# Exploring an antibody interface with a DUF1488 protein

The target is a DUF1488 domain-containing protein: MEQSLRNFALSHNGQSVTFDIVVQKRAIGCSITRDALERHFWLERGADESHLSKAFGNGQRRITAVAERKALAKGSTHVLITADDFEYR

The starting antibody Fv, with VH and VL each numbered sequentially: VH: QVQLVQSGAEVKKPGSSVKVSCKASGYSFSSMILSWVRQAPGQGLEYLGIIVPSYGEANYNEKFKGRVTITADKSTSTAYMELSSLRSEDTAVYYCARLKHPPSTRNAPPAVWGQGTMVTVSS VL: DVVMTQSPLSLPVTLGQPASISCRSSQSLLGDDGINYLYWFQQRPGQSPRRLIYEASNRDSGVPDRFSGSGSGTDFTLKISRVEAEDVGVYYCMQTLYWPLTFGQGTKLEIK

The predicted pose of the binder on its target:
Amino acid sequence: MEQSLRNFALSHNGQSVTFDIVVQKRAIGCSITRDALERHFWLERGADESHLSKAFGNGQRRITAVAERKALAKGSTHVLITADDFEYR
Amino acid sequence: QVQLVQSGAEVKKPGSSVKVSCKASGYSFSSMILSWVRQAPGQGLEYLGIIVPSYGEANYNEKFKGRVTITADKSTSTAYMELSSLRSEDTAVYYCARLKHPPSTRNAPPAVWGQGTMVTVSS
Amino acid sequence: DVVMTQSPLSLPVTLGQPASISCRSSQSLLGDDGINYLYWFQQRPGQSPRRLIYEASNRDSGVPDRFSGSGSGTDFTLKISRVEAEDVGVYYCMQTLYWPLTFGQGTKLEIK
Repeated sequence: MEQSLRNFALSHNGQSVTFDIVVQKRAIGCSITRDALERHFWLERGADESHLSKAFGNGQRRITAVAERKALAKGSTHVLITADDFEYR
Repeated sequence: QVQLVQSGAEVKKPGSSVKVSCKASGYSFSSMILSWVRQAPGQGLEYLGIIVPSYGEANYNEKFKGRVTITADKSTSTAYMELSSLRSEDTAVYYCARLKHPPSTRNAPPAVWGQGTMVTVSS
Repeated sequence: DVVMTQSPLSLPVTLGQPASISCRSSQSLLGDDGINYLYWFQQRPGQSPRRLIYEASNRDSGVPDRFSGSGSGTDFTLKISRVEAEDVGVYYCMQTLYWPLTFGQGTKLEIK
């Protein structure tokens, strides 16, 4: 039996965490870079999957809010969230 | 293994409606991104819409807005597509399918298609 | 809507020879994550479609290695290095980067 993957997982190359959101009745695929998690969500460089999971989970509300804003602006089925999305200008 | 099993063929008159069912097994239905696609005889594939059963609301191809309704029943792991105000050009095989996978997997899961439901609209 | 244009629409091929199918999209399918959201399907006569290639170039499990996908952005190609009798059918490209999902017109592959 295949488990639901609504929460998150590593991308194919392990350099991002992927997850889904629903915005205005549309399913949007999202990715957040490991670099963003390291710079803004307390992930240590080289940390394993369990630390990655914890960092994402701890930051999930803030990450989701950024993802939703980006998805509304972009109009595509996928958004990439980088460290720059959490920085002041 | 994931399977999508659809209801049987239907013959309908112009102006009526058809409702096709799609039962999922071997899969977590609630989080599936389930698409509806049709194929007129001798023609290509045409997207109708999607639903994610856990969110309960469907998104539709604008071409069919107002005529198509897509719903899901989580308790029976069954999705439905209803097309109203049928015309002869709606004659087609209707498929449910998992065509878009969540980006969250290291290996993309295989696409899964139902067996298709022939809907014939004739006077 | 993103328009997907395949060529040729009809492809007669001698058994054992290569085949090539082009798919062009009206908008780039290269996501900001570097992934091309382009997929190839095979539909054998009387059957439901089957996915062959995901994300432009990745072969699905169980798909023979004579099938390969390439391309990026707006131009994509499916190649069959040596056509076999079981390859007869219609081939479709599909994009998933923009709603609604859209398909190419299909390319009918037949043995001469």

Every structure and every effect on binding described here comes from computation, not experiment.

## Round 1: VH T105S/A108G

Here's the takeaway for VH T105S/A108G: predicted binding holds steady. VH Thr105 only grazes the target around Ala9, and serine makes no lasting contact. VH position 108 makes none before or after, so there seems little to lose. The starting design remains the running best.

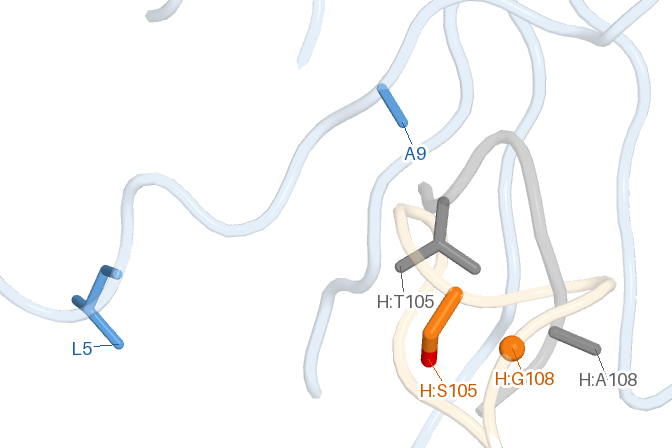
VH T105S/A108G near target Leu5 and Ala9, with old side chains in gray, new ones in orange and target residues in blue. Here and below, any dashes link polar atoms that lie close in one sampled model; the text goes by what most predictions agree on, which may be fewer bonds.

## Round 2: VH R106L/VL L97Q

In complex with the target, the VH R106L/VL L97Q variant is predicted to be affinity-neutral. VH Leu106 settles against target Leu10, while VL Gln97 adds a hydrogen bond to target His78 and keeps its backbone bonds to Thr77. The extra contacts bring no evident benefit, and neither substitution is kept.

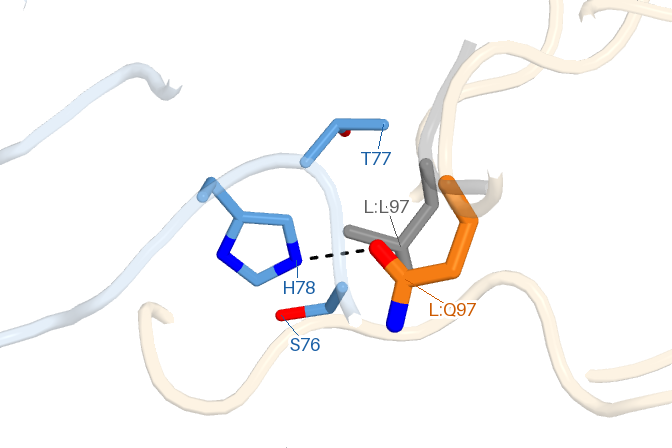
VL L97Q beside target Ser76, Thr77 and His78.

## Round 3: VL D33A/Y37R

With VL D33A/Y37R, predicted binding weakens sharply. Both original residues rest against target His78, and VL Asp33 also hydrogen-bonds to it. The variant cannot be placed reliably and is dropped. Disturbing the histidine's partners is a plausible cause, but neither substitution can be singled out.

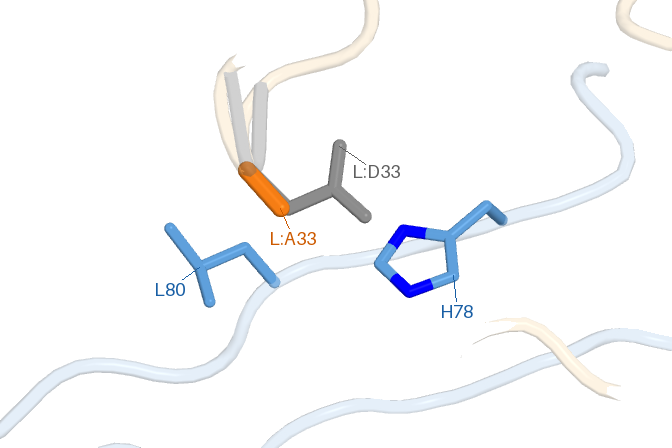
VL D33A near target His78 and Leu80, with the variant superimposed on the earlier design's pose.

## Round 4: VL W99Y

Due to VL W99Y, the modelled interaction is reinforced. Like tryptophan, tyrosine lies against target Arg26 and Thr77, but it also touches Ala27 and hydrogen-bonds to its backbone. The gain probably comes from keeping an aromatic surface while adding a well-placed hydroxyl. This becomes the running best.

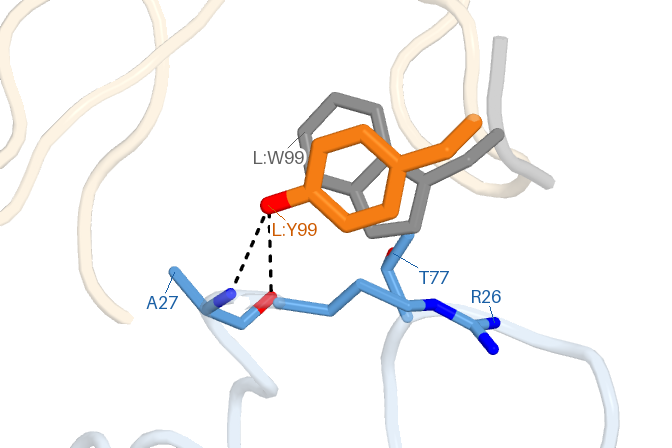
VL W99Y among target Arg26, Ala27 and Thr77.

## Round 5: VH P103H/VL T96S

The takeaway for VH P103H/VL T96S is that computed binding stays about level. VH His103 keeps proline's contact with target His78 but loses Thr18. VL position 96 bonds to target Thr77 through its own backbone, which serine also provides. The running best is unchanged.

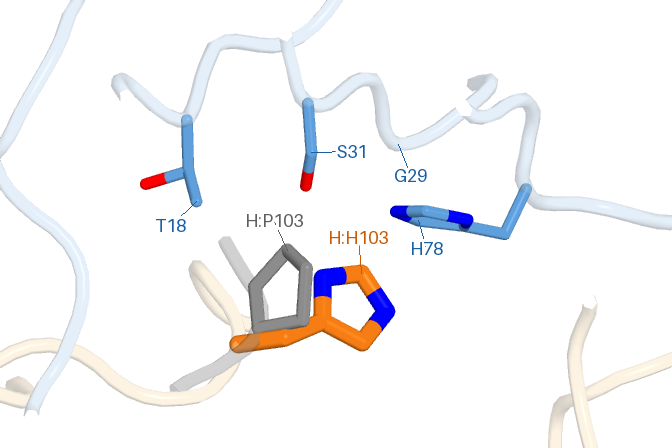
VH P103H near target Thr18, Gly29 and His78.

## Round 6: VH K100A/VL Y99A

The VH K100A/VL Y99A variant is predicted to be strongly affinity-reducing. In the running best, VH Lys100 and VL Tyr99 both lean on target Thr77, and the tyrosine also engages Arg26 and Ala27. Two alanines are probably too short to fill this space, though no trustworthy structure emerges to show it. Both are discarded.

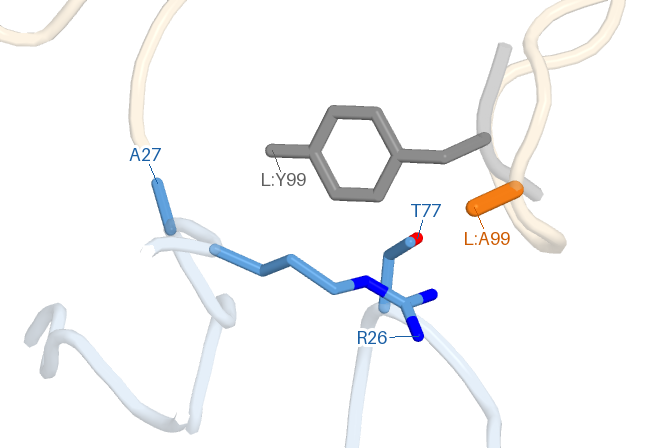
VL Y99A with target Arg26, Ala27 and Thr77.

## Round 7: VL D33L

With VL D33L, predicted binding falls steeply. Leucine touches target Ser31 and His78 but cannot replace aspartate's hydrogen bond to the histidine. VL Asp32 and Tyr37 lose their bonds to it too, suggesting that VL Asp33 supports a small polar network that hydrophobic packing cannot replace. The aspartate stays.

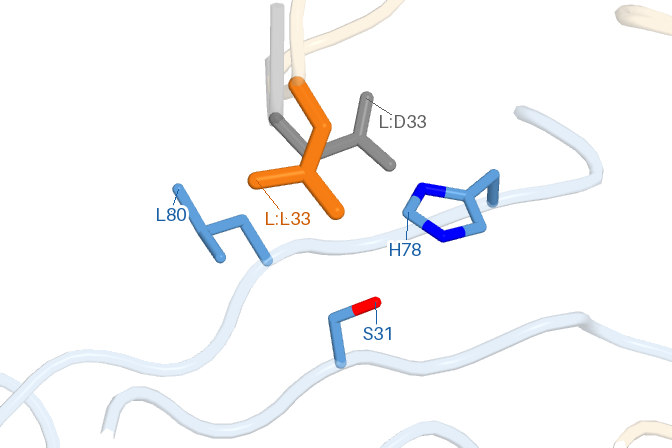
VL D33L near target Ser31, His78 and Leu80.

## Round 8: VH K100R/P103R

Due to VH K100R/P103R, the computed interaction is strengthened. Where lysine simply touched target Thr77, VH Arg100 hydrogen-bonds to the backbones of both Ala27 and Thr77, a job suited to arginine's several donors.

VH Arg103 trades packing against target His78 for Gly29, and its backbone bonds to Thr18 and Asp20. Nearby, VH Ser104 and Asn107 gain bonds to target Asp20 and His12, respectively. Either substitution could be responsible, and both enter the running best.

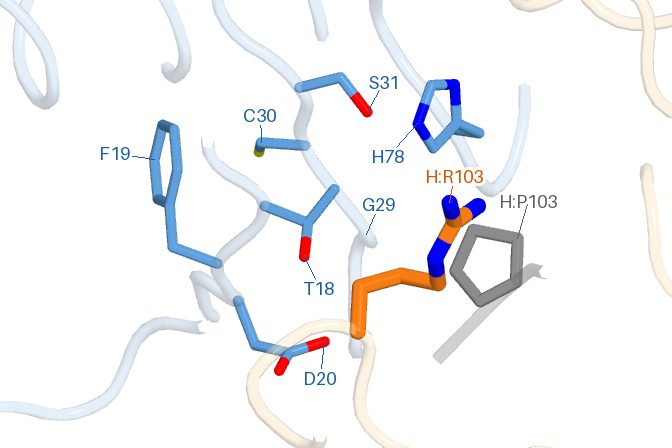
VH P103R near target Thr18, Asp20 and Gly29, with the earlier binder superimposed on the variant's pose.

## Round 9: VH R100Y/VL Y99D

Here's the takeaway for VH R100Y/VL Y99D: predicted binding deteriorates. VL Asp99 forms a salt bridge with target Arg26, but VH Tyr100 finds no stable partner and the binder shifts. Both positions lose their bonds to the backbone of target Ala27, which may outweigh the new charge pair. Neither substitution is retained.

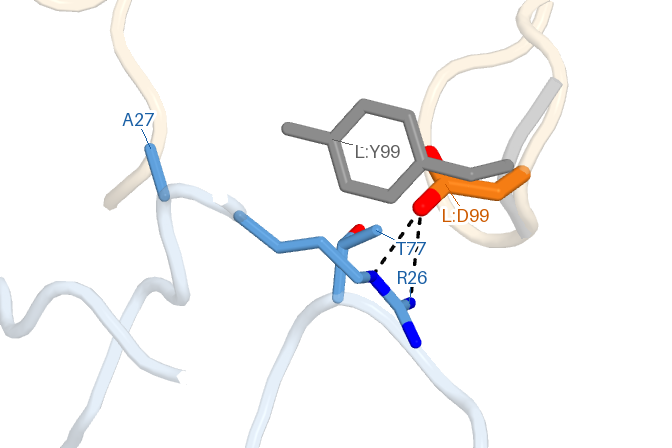
VL Y99D beside target Arg26, Ala27 and Thr77.

## Round 10: VH N59E/R103M

In the modelled complex, VH N59E/R103M is an affinity-neutral change. VH Glu59 adds a salt bridge to target Arg26, while VH Met103 preserves the backbone bonds to target Thr18 and Asp20 and packs much as arginine does. Position 103 may not need a charge, although the two effects could cancel. The running best stands.

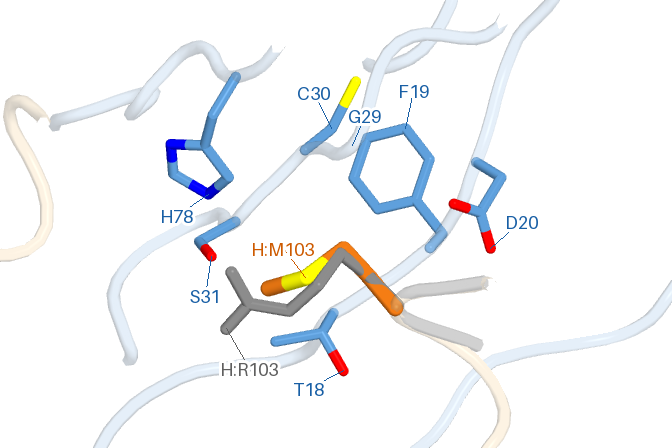
VH R103M among target Thr18, Asp20, Gly29 and His78.

## Round 11: VL L97F

With VL L97F, binding is expected to hold steady. Phenylalanine reproduces leucine's contact with target Ser76 and its main-chain bonds to Thr77. This position seems to work largely through its backbone, so a ring adds little. Leucine stays.

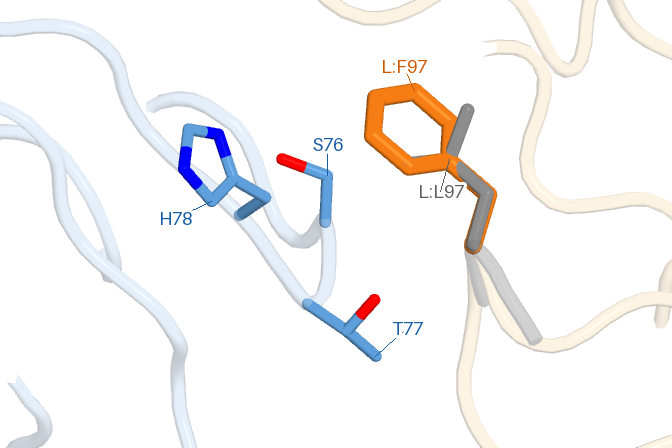
VL L97F alongside target Ser76, Thr77 and His78.

## Round 12: VH R100S/VL D33Y

Due to VH R100S/VL D33Y, the predicted interaction is severely undermined. The pair removes the arginine bridging target Ala27 and Thr77 and the aspartate bonded to target His78. Serine may be too short and tyrosine too bulky, but the variant's placement is too uncertain to tell. It is set aside.

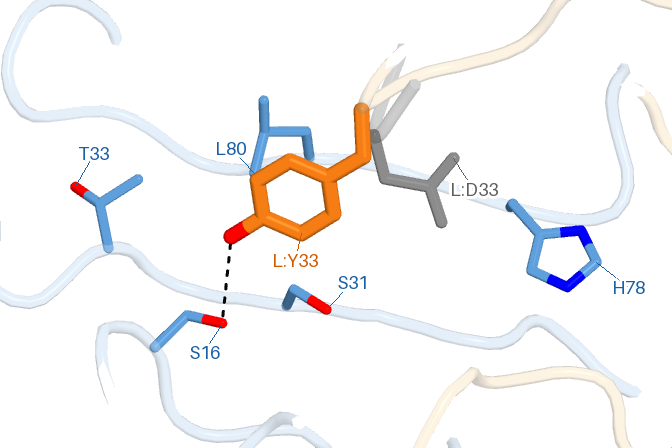
VL D33Y near target Ser31, His78 and Leu80.

## Round 13: VH R103Y/VL L97P

The takeaway for VH R103Y/VL L97P is that computed binding deteriorates greatly. VH Tyr103 lies against target Thr18, Phe19 and Gly29 but loses the backbone bonds to Thr18 and Asp20. VL Pro97 keeps its bonds to target Thr77 while exchanging contact with Ser76 for His78. A bulky ring or a rigid proline could each unsettle its loop, and neither is kept.

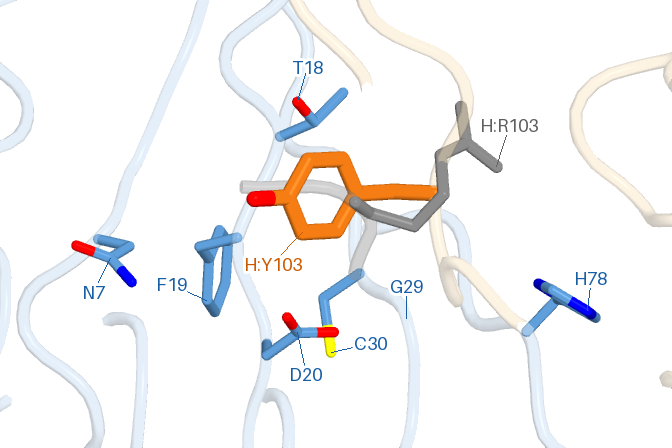
VH R103Y with target Thr18, Phe19, Asp20 and Gly29.

## Round 14: VL Y37F/Y98V

For the bound antibody, VL Y37F/Y98V is predicted to reduce affinity substantially. VL Phe37 still meets target His78, but VL Val98 only brushes the loop where tyrosine covered target Gly75 and Ser76. Lost packing is a likely contributor, although the missing hydroxyl at VL position 37 could also matter. Both tyrosines remain.

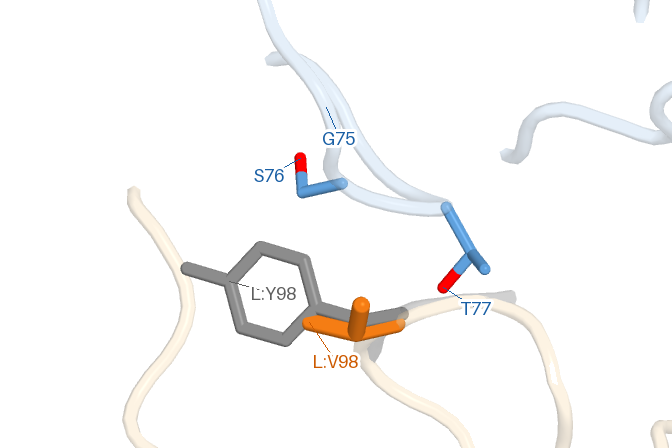
VL Y98V beside target Gly75, Ser76 and Thr77.

## Round 15: VH P53I/VL T96D

With VH P53I/VL T96D, predicted binding improves. Direct contacts do not explain why: VH position 53 has no persistent contact either way, and VL Asp96 makes the same backbone bond to target Thr77 as threonine.

The effect may be indirect. VH Val52 gains contact with target Ala27, VH Tyr55 bonds to the backbone of target Asp20, and VH Glu57 moves from target Lys25 to Val22, though VH Arg100 and Ser104 give up some contact. Both substitutions join the running best.

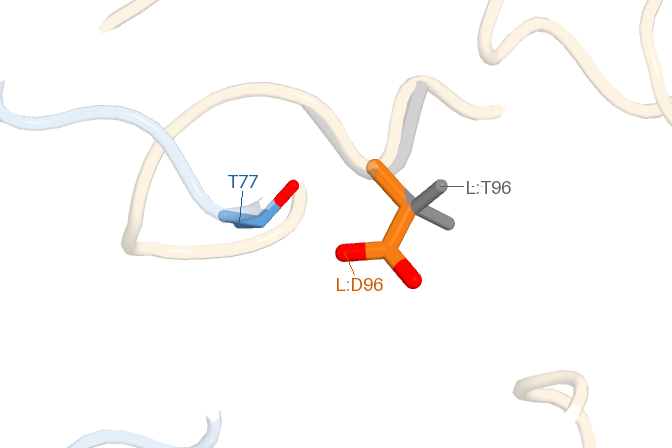
VL T96D next to target Thr77.

## Round 16: VH P102Y/VL L101P

Due to VH P102Y/VL L101P, the modelled interaction is greatly weakened. VH Tyr102 presses against target Asp20, which proline only skimmed, while VL position 101 stays out of steady contact. Meanwhile, VH Tyr55 and Arg103 lose their bonds to the target backbone at Asp20 and Phe19, respectively. Removing one proline and adding another may reshape the loops, and the pair is dropped.

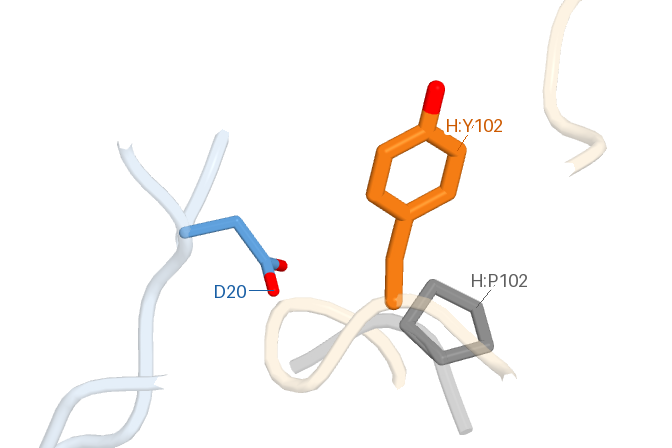
VH P102Y next to target Asp20.

## What this target wants from a binder

The overall best design, from round 15, carries VH P53I/K100R/P103R and VL T96D/W99Y. Its interface is modelled with confidence, and it is predicted to bind far better than the start.

Its sequence: VH: QVQLVQSGAEVKKPGSSVKVSCKASGYSFSSMILSWVRQAPGQGLEYLGIIVISYGEANYNEKFKGRVTITADKSTSTAYMELSSLRSEDTAVYYCARLRHPRSTRNAPPAVWGQGTMVTVSS VL: DVVMTQSPLSLPVTLGQPASISCRSSQSLLGDDGINYLYWFQQRPGQSPRRLIYEASNRDSGVPDRFSGSGSGTDFTLKISRVEAEDVGVYYCMQDLYYPLTFGQGTKLEIK

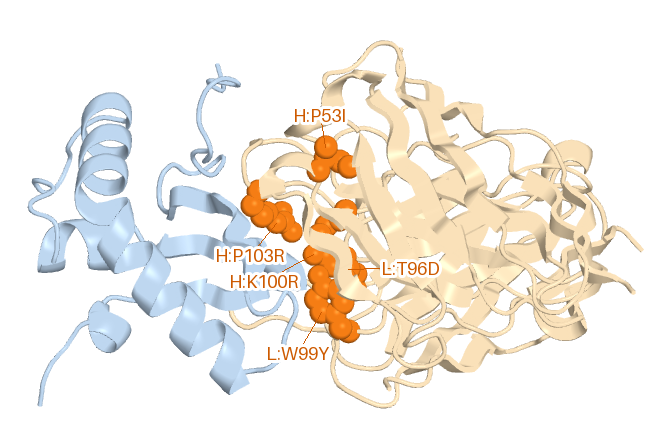
The final complex, with the target in pale blue, the binder in pale orange and side chains that differ from the start as orange spheres.

The predictions favor side chains that can hydrogen-bond to the target's backbone: a long donor, arginine, at VH 100 and tyrosine at VL 99 both reach target Ala27. At VH 103, flexible arginine or methionine packs against target Thr18 and Gly29 while its backbone bonds to Thr18 and Asp20.

Along target Lys74 to Leu80, the predictions favor keeping VL Tyr37 and Tyr98 for packing, alongside VL Asp32, which pairs with target Lys74. They also favor polar Asp33 in VL, although its bond to target His78 is not evident in the final model. VL 96 and 97 hold target Thr77 through their backbones and accept some side-chain variety.

The models argue against a hydrophobic residue at VL 33. Less certainly, because these substitutions come in pairs, they disfavor small side chains at VH 100, VL 98 or VL 99, tyrosine at VH 100, 102 or 103, and proline at VL 97 or 101. Neither variant with a new salt bridge to target Arg26 improves predicted binding, so preserving the backbone hydrogen bonds looks like the better priority.